Client: The target is quinol monooxygenase YgiN from Jiangella.

Target sequence: MSEPFIFVSNHRVKEGRLEELCRLCREYADFVEANEPRAMGFRLSIDDDGPRLSHIIVQPDAAAMDEHLKMAHERIGAALELVDTTSVEVYGQPGPLLAEALRHNADMGVPVAIASERLGGFARPVAA

Starting nanobody (VHH) sequence: QVQLVESGGGLVQAGGSLRLSCAASGFTGSIFFMAWYRQAPGKEREWVAAISGSLDSTKYADSVKGRFTISRDNAKNTVYLQMNSLKPEDTAVYYCYVFGDGSYWGQGTQVTVSA

Modelled complex:
Amino acid sequence: MSEPFIFVSNHRVKEGRLEELCRLCREYADFVEANEPRAMGFRLSIDDDGPRLSHIIVQPDAAAMDEHLKMAHERIGAALELVDTTSVEVYGQPGPLLAEALRHNADMGVPVAIASERLGGFARPVAA
Amino acid sequence: QVQLVESGGGLVQAGGSLRLSCAASGFTGSIFFMAWYRQAPGKEREWVAAISGSLDSTKYADSVKGRFTISRDNAKNTVYLQMNSLKPEDTAVYYCYVFGDGSYWGQGTQVTVSA
């Protein structure tokens, strides 16, 4: 049975950019909801102590995550310009495109963790 | 079909400058970012600088901050690395890297900085 692929990233918001980032993030989330029907979950949140941005994506598989990178690349790039990435975590085996993005982040000194061995878990369907 | 061609390498004395170019061709999709890496003899390839594909946001390795500048010409799909105040430890093969619909590497261009 397929298992969700989970991507988590955290970012420090650059000085003076929080309001612009929040606007871009709302537009980015709307884009994903409208254009990526396979995405199972998508969350962007600013923590209360700010300004830190957290991003969580739940996908049905690694291929859906790679397709997300292709479809949303401009919005991802625009948001990334306003932040500094502080960590990335992946639960599952990344596909080729995400794997290269993760390697580039690691090259730049960002902590990257890939937890590809699943010990257990489940996802309940949403009740109709 | 995607090709990245580096140029501009050469021999230069310490304190000198070089400007590297990387011309990208054969792309059919968007580019997330472009970067320069380098590999000195007997060492692992290391990241040097990156520039976003759409917004010109730049990042640099600590060892080159203030001395190197990455830029791009969007019309030509070309990325540049202006290297000033060169040091012997900057001697390496410099590789262009493009990340977009895939991951692509150039053939490399040699930079040699003599004392």
């Amino acid at each position: 049975m397929s298992e969700p692929f989970i991507f988590v990233s955290n970012h420090r918001v650059k000085e003076g950019r929080l309001e612009e980032l929040c606007r871009l993030c709302r537009e980015y989330a709307d884009f994903v909801e409208a254009n990526e029907p396979r995405a199972m979950g998508f969350r962007l949140s600013i923590d209360d102590d700010g300004p830190r941005l957290s991003h969580i994506i739940v996908q049905p598989d690694a291929a859906a995550m790679d397709e997300h990178l292709k479809m949303a690349h401009e919005r991802i790039g625009a948001a990334l310009e306003l932040v500094d990435t502080t960590s990335v975590e992946v639960y599952g085996q990344p596909g080729p495109l995400l794997a290269e993005a993760l390697r580039h982040n690691a090259d730049m000194g960002v902590p990257v963790a890939i937890a590809s061995e699943r010990l257990g878990g489940f996802a309940r369907p949403v009740a109709a | 079909q995607v090709q990245l061609v580096e140029s501009g390498g050469g021999l230069v004395q310490a304190g000198g400058s070089l400007r590297l170019s990387c011309a990208a061709s054969g792309f059919t999709g968007s580019i997330f970012f472009m970067a320069w890496y380098r590999q000195a003899p007997g060492k692992e390839r290391e990241w040097v600088a990156a520039i976003s594909g759409s917004l010109d946001s730049t990042k640099y390795a600590d060892s080159v901050k203030g001395r190197f500048t990455i830029s791009r010409d969007n019309a030509k799909n070309t990325v540049y690395l202006q290297m000033n105040s060169l040091k012997p430890e900057d001697t390496a093969v410099y590789y262009c890297y493009v990340f977009g619909d895939g991951s692509y590497w150039g053939q490399g261009t040699q930079v040699t900085v003599s004392a």

Consultant: Every structure and every effect on binding discussed here is predicted by computation, not measured.

Client: The first round is Y97F, numbering sequentially along each chain. What happens?

Consultant: Predicted binding is essentially unchanged. The binder's Tyr97, in CDR3, grazes the target's Glu100 and Arg103, while phenylalanine grazes only Glu100. The hydroxyl seems to add little in this setting. The starting design remains the best so far.

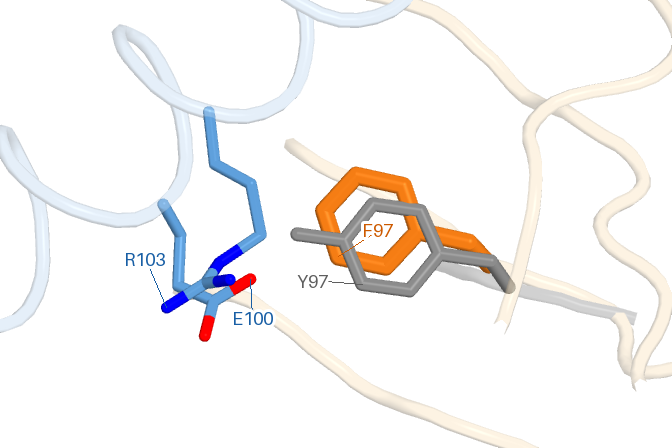
Y97F near the target's Glu100 and Arg103, with the old side chain gray, the new one orange and target residues blue. Here and below, any dashes link polar atoms that lie close in one sampled model; the description keeps to bonds found in a majority of the models.

Client: What about S30V/G102T?

Consultant: The pair leaves predicted binding about level and is not kept. In CDR1, Val30 rests against the target's His73 as serine does. In CDR3, Thr102 only brushes the target's Leu97, like the glycine it replaces. The added bulk finds no new partner.

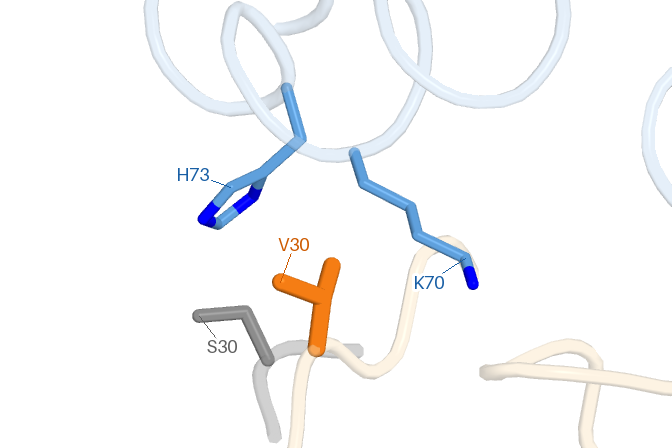
S30V with the target's Lys70 and His73.

Client: And S30R/Y97F?

Consultant: No real change in binding is predicted, so the starting design stays. The binder's Arg30 trades packing on the target's His73 for a salt bridge, a backbone hydrogen bond and packing with Glu74. The binder's Phe97 lies against the target's Glu100. Elsewhere, the salt bridge from binder Lys59 to target Asp84 disappears, so gains and losses may cancel.

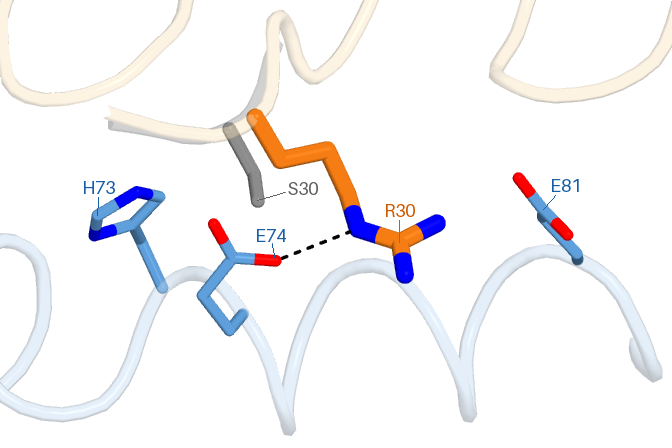
S30R with the target's His73, Glu74 and Glu81, the old binder overlaid on the new pose.

Client: How does S57F/Y97L fare?

Consultant: It is predicted to weaken binding and is dropped. Beforehand, Ser57 in CDR2 sits against the target's Glu81, and the binder's Tyr97 skims the target's Glu100 and Arg103. The variant cannot be placed reliably, so its contacts are unknown. A bulky ring beside a glutamate could be at fault, as could losing the ring at binder position 97.

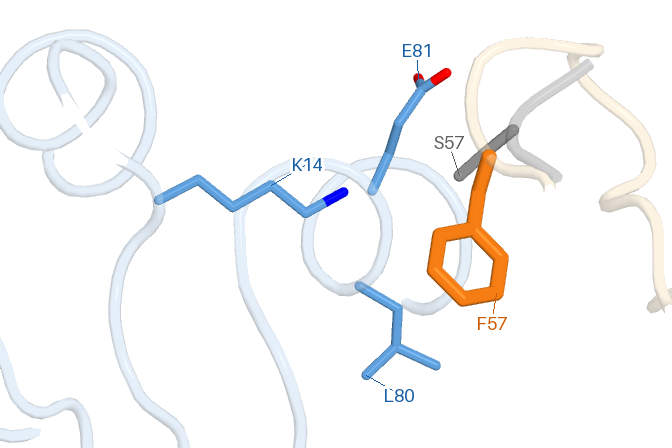
S57F overlaid on the earlier design's pose, with the target's Lys14, Leu80 and Glu81.

Client: What does S103R do?

Consultant: This mutation is predicted to diminish binding sharply, and it is discarded. Ser103 in CDR3 packs against the target's Glu100 and hydrogen-bonds to it. Arginine might look like a natural partner for glutamate, but no dependable pose emerges. Perhaps the site has room only for a short side chain.

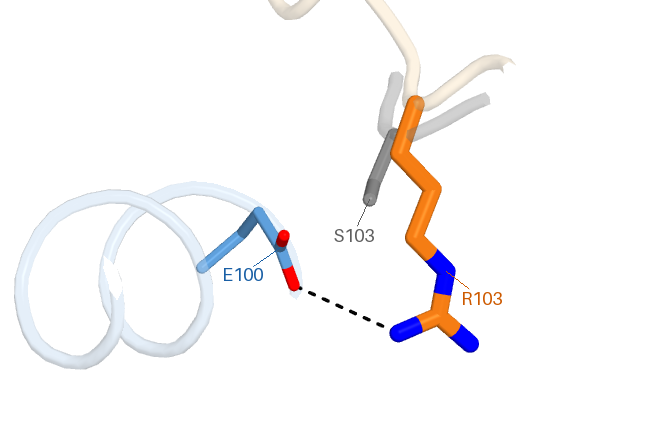
S103R beside the target's Glu100.

Client: What comes of S30D?

Consultant: Binding is predicted to weaken, so serine stays. The binder's Ser30 leans on the target's His73, whereas the aspartate variant has no trustworthy placement. Since valine and arginine are tolerated here in paired mutations, repulsion from the target's nearby Glu74 is a more plausible cause than size.

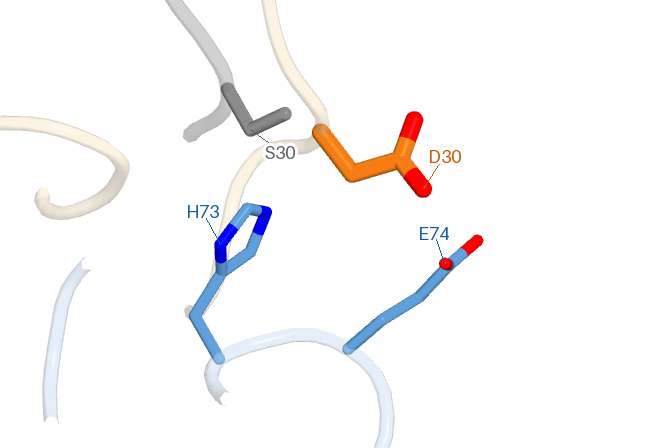
S30D with the target's His73 and Glu74.

Client: And L55R?

Consultant: Predicted binding holds steady, and the mutation is not adopted. Neither leucine nor arginine at this CDR2 position makes a consistent target contact in this round, which probably explains why the added charge matters so little.

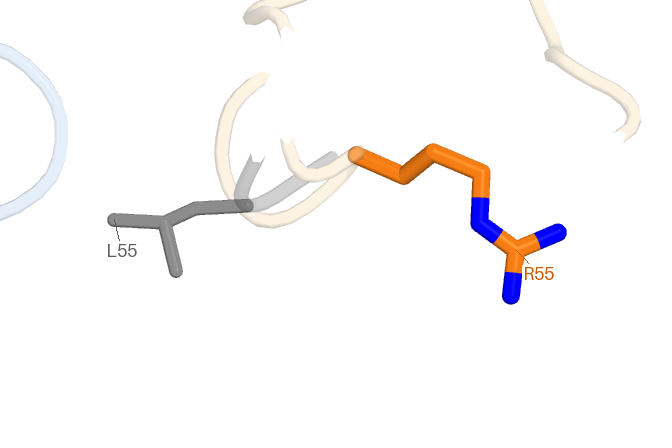
L55R with the old binder overlaid on the new pose and no target residue close enough to draw.

Client: What is the effect of K59N?

Consultant: It is predicted to weaken binding greatly and is set aside. Lys59 in CDR2 forms a salt bridge with the target's Asp84, which the shorter, neutral asparagine cannot do, and the variant's pose is uncertain. Yet S30R/Y97F loses that bridge at no net cost, so the bridge may not be the whole explanation.

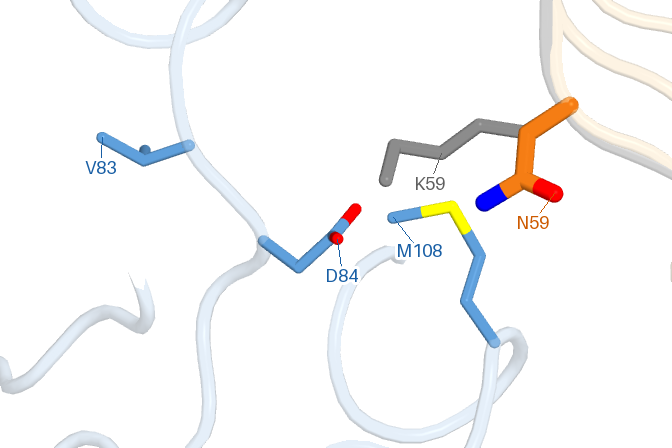
K59N overlaid on the earlier design's pose, with the target's Val83, Asp84 and Met108.

Client: How about F32W/G53L?

Consultant: Together they are predicted to strengthen binding, making this the best design so far. Phe32 in CDR1 packs only against the target's His73, while the larger tryptophan also reaches Leu69 and Lys70. Position 53 in CDR2 has no lasting target contact as glycine or leucine. The broader aromatic surface is a plausible source of the gain, although the round does not separate the two mutations. The gain comes despite losing the bridge from binder Lys59 to target Asp84. Both mutations carry forward.

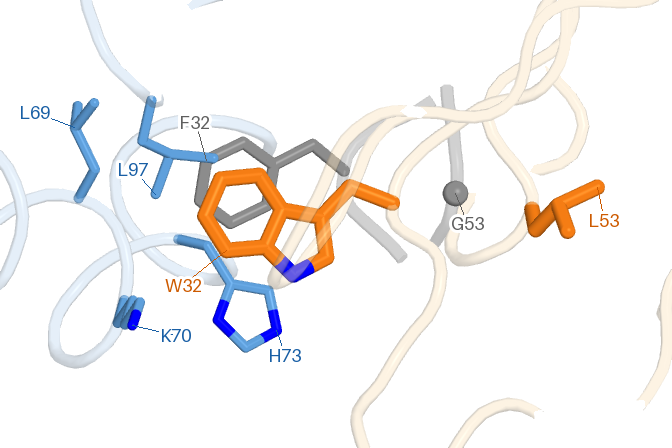
F32W/G53L with the target's Leu69, Lys70, His73 and Leu97.

Client: On that design, what does W32Y do?

Consultant: It is predicted to diminish binding severely, so tryptophan stays. The binder's Trp32 spans the target's Leu69, Lys70 and His73, and with tyrosine no reliable complex is found. A single ring with a polar tip probably cannot cover that patch as the fused rings do.

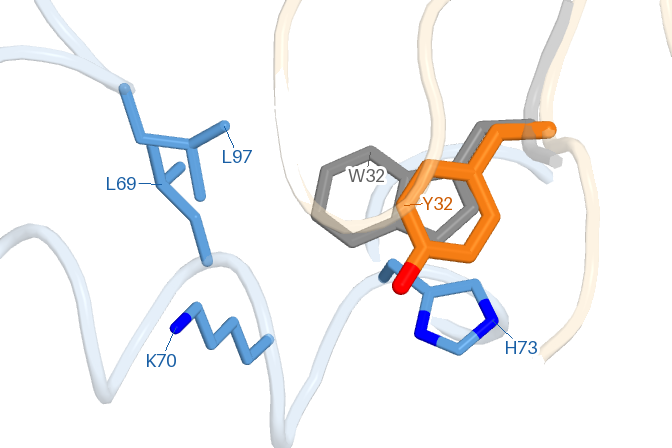
W32Y overlaid on the earlier design's pose, with the target's Leu69, Lys70, His73 and Leu97.

Client: And Y97I?

Consultant: Binding is predicted to weaken greatly, and the mutation is dropped. In the best design so far, the binder's Tyr97 hydrogen-bonds to the target's Glu100. The isoleucine variant cannot be positioned with confidence. Phenylalanine is tolerated in earlier rounds and leucine belongs to a losing pair, which suggests that the flat aromatic ring matters more than the hydroxyl.

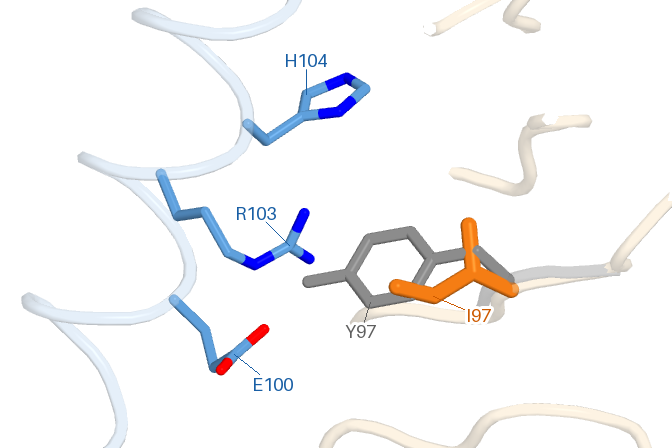
Y97I overlaid on the earlier design's pose, with the target's Glu100, Arg103 and His104.

Client: What happens with S52F/F99Y?

Consultant: The pair is predicted to diminish binding by a wide margin and is not kept. Ser52 in CDR2 just reaches the target's Glu81, while Phe99 in CDR3 nestles against the target's Leu97, Glu100 and Ala101. The variant gives no dependable contacts to compare. A hydroxyl may be unwelcome in that largely nonpolar contact, or the new CDR2 ring may crowd the interface.

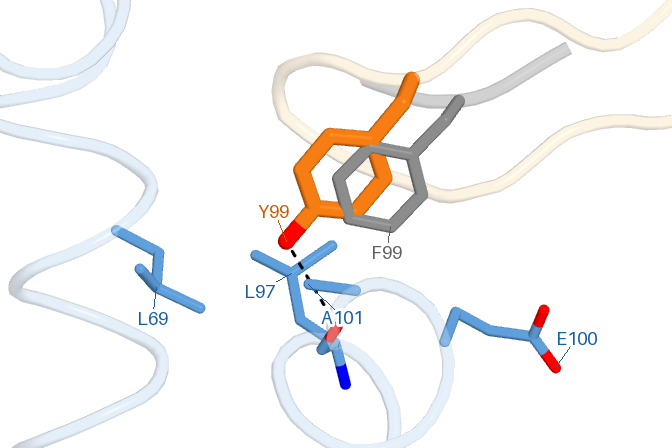
F99Y with the target's Leu69, Leu97, Glu100 and Ala101.

Client: How does S103D turn out?

Consultant: It is predicted to weaken binding, so serine is retained. The binder's Ser103 rests on the target's Glu100, but aspartate keeps no stable contact, possibly because the two negative charges repel. With arginine also unfavorable, this position appears to prefer something small and neutral.

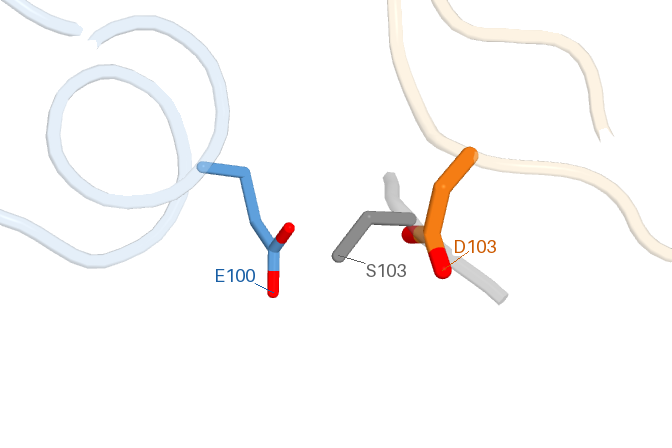
S103D beside the target's Glu100.

Client: What about F33V?

Consultant: This one is predicted to diminish binding and is left behind. Both phenylalanine and valine at this CDR1 position pack against the target's His104, and the binder's Tyr37 even gains a hydrogen bond to the target's Arg103. The contacts alone do not explain the loss, though valine presumably offers the histidine ring less surface.

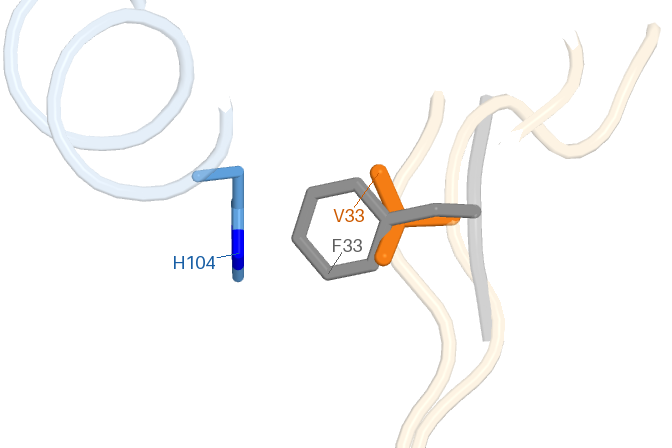
F33V with the target's His104, the old binder overlaid on the new pose.

Client: And A50V?

Consultant: It is predicted to boost binding, giving a new best design so far. Ala50 in CDR2 hardly reaches the target's His104, whereas valine packs against it. The two extra methyl groups probably fill a small gap beside a residue that the binder's Phe33 and Tyr37 already engage. Val50 carries forward.

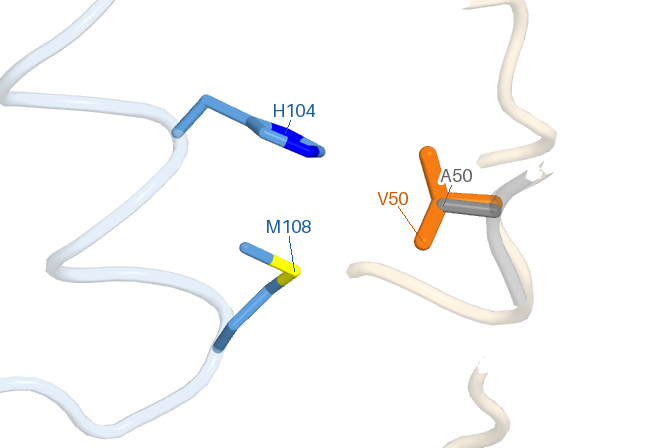
A50V with the target's His104 and Met108.

Client: What does F33Y/D101S do?

Consultant: Binding is predicted to weaken, and neither mutation is kept. The binder's Tyr33 retains packing on the target's His104 and adds Met108. In CDR3, Asp101 lightly touches the target's Lys70 and Leu97, while serine lies against His73 instead. The pose also shifts. The binder's Trp32 leaves the target's Lys70, gaining Ile76, Leu80 and a hydrogen bond to the His73 backbone. Meanwhile, framework Tyr37 loses both its hydrogen bond and its packing with the target's His104. The new contacts apparently do not repay those losses, and either mutation could be responsible.

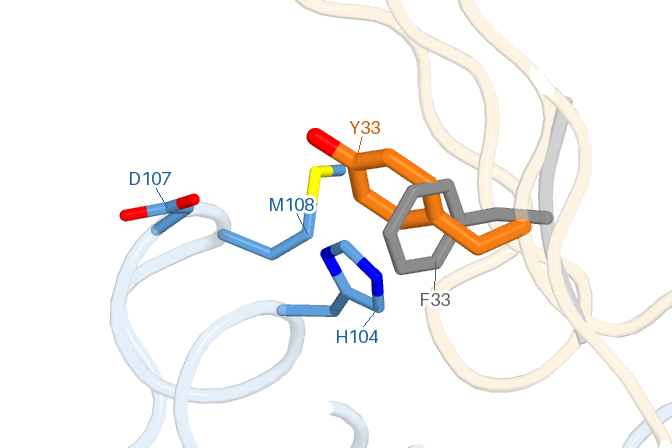
F33Y with the target's His104, Asp107 and Met108, the old binder overlaid on the new pose.

Client: How does G102E fare?

Consultant: The mutation is predicted to strengthen binding and joins the best design so far. Gly102 in CDR3 grazes the target's Leu97, and glutamate makes no persistent target contact, so the contacts do not account for the gain. An effect on loop shape or longer-range electrostatics is possible, but speculative.

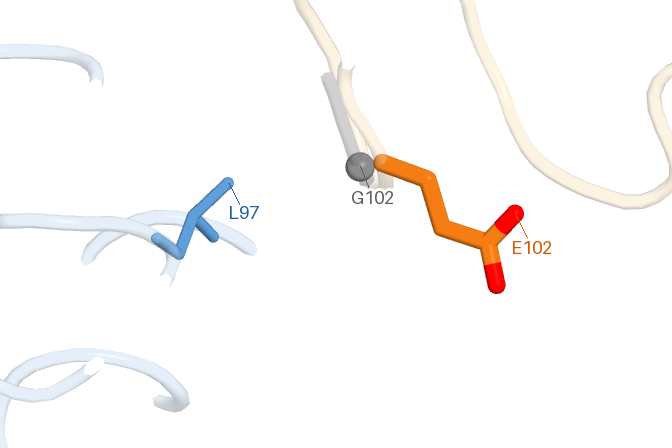
G102E near the target's Leu97.

Client: And V50A/D101S?

Consultant: That combination is predicted to diminish binding sharply and is rejected. In the best design so far, the binder's Val50 only skims the target's His104 and Met108, and alanine keeps just the light touch on His104. The binder's Ser101 brushes the target's Leu97 but loses aspartate's slight contact with Lys70. In the framework, Tyr37 stops packing on the target's His104, and Arg45 comes close to the target's like-charged Arg103. The result fits the earlier benefit of valine, but D101S appears in two losing pairs and may share the blame.

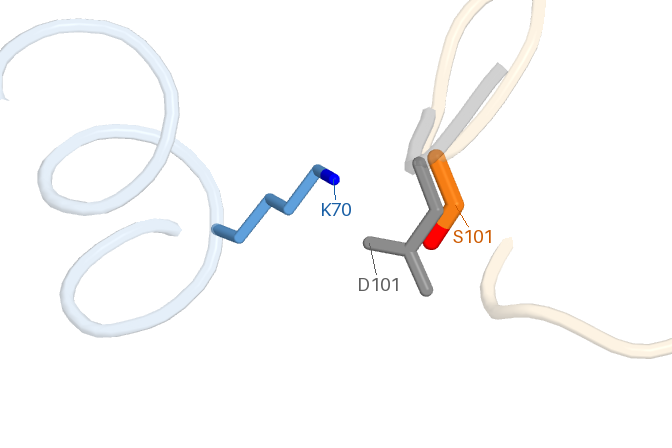
D101S near the target's Lys70.

Client: Which design is best overall?

Consultant: The one carrying F32W/A50V/G53L/G102E. Together these mutations are predicted to strengthen binding greatly over the start, and the interface is modelled with confidence.

Final sequence: QVQLVESGGGLVQAGGSLRLSCAASGFTGSIWFMAWYRQAPGKEREWVAVISLSLDSTKYADSVKGRFTISRDNAKNTVYLQMNSLKPEDTAVYYCYVFGDESYWGQGTQVTVSA

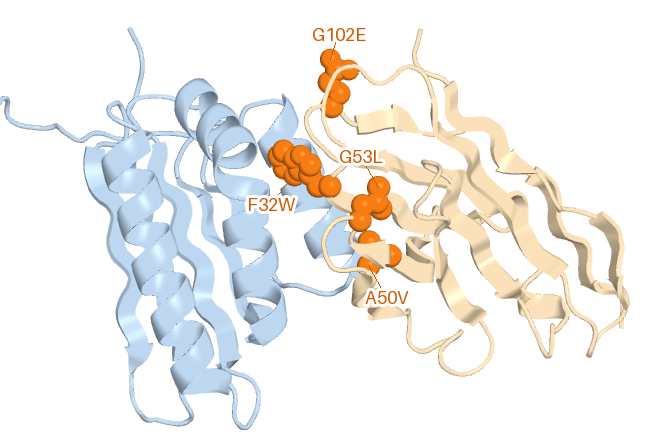
The whole final complex, with the target pale blue, the binder pale orange and side chains that differ from the start as orange spheres.

Client: So what does this target want from a binder?

Consultant: The predictions favor aromatic side chains laid across its helices. The binder's Trp32 covers the target's Leu69, Lys70, His73 and Leu97, and its Phe99 meets the target's Leu97, Glu100 and Ala101. Around the target's His104, the preferred binder residues are Phe33 and a compact, hydrophobic Val50. The framework takes part too: Tyr37 hydrogen-bonds to the target's His104 and Asp107, and Trp47 lies against the target's Asp107 and Met108, though neither binder residue is varied.

Among the other contacts, the binder's Tyr97 hydrogen-bonds to the target's Glu100 and Arg103, while the target's Glu81 receives a hydrogen bond from binder Ser57 and packing from Leu55. The predictions also favor a small, neutral serine at binder position 103, along with Lys59 and Glu102 for less clear reasons.

On the binder, they argue against smaller side chains at 32 or 33, a nonaromatic residue at 97, either charge at 103 and aspartate at 30. Extra contacts are no guarantee of better predicted binding, particularly when the binder's Tyr37 loses its hold on the target's His104.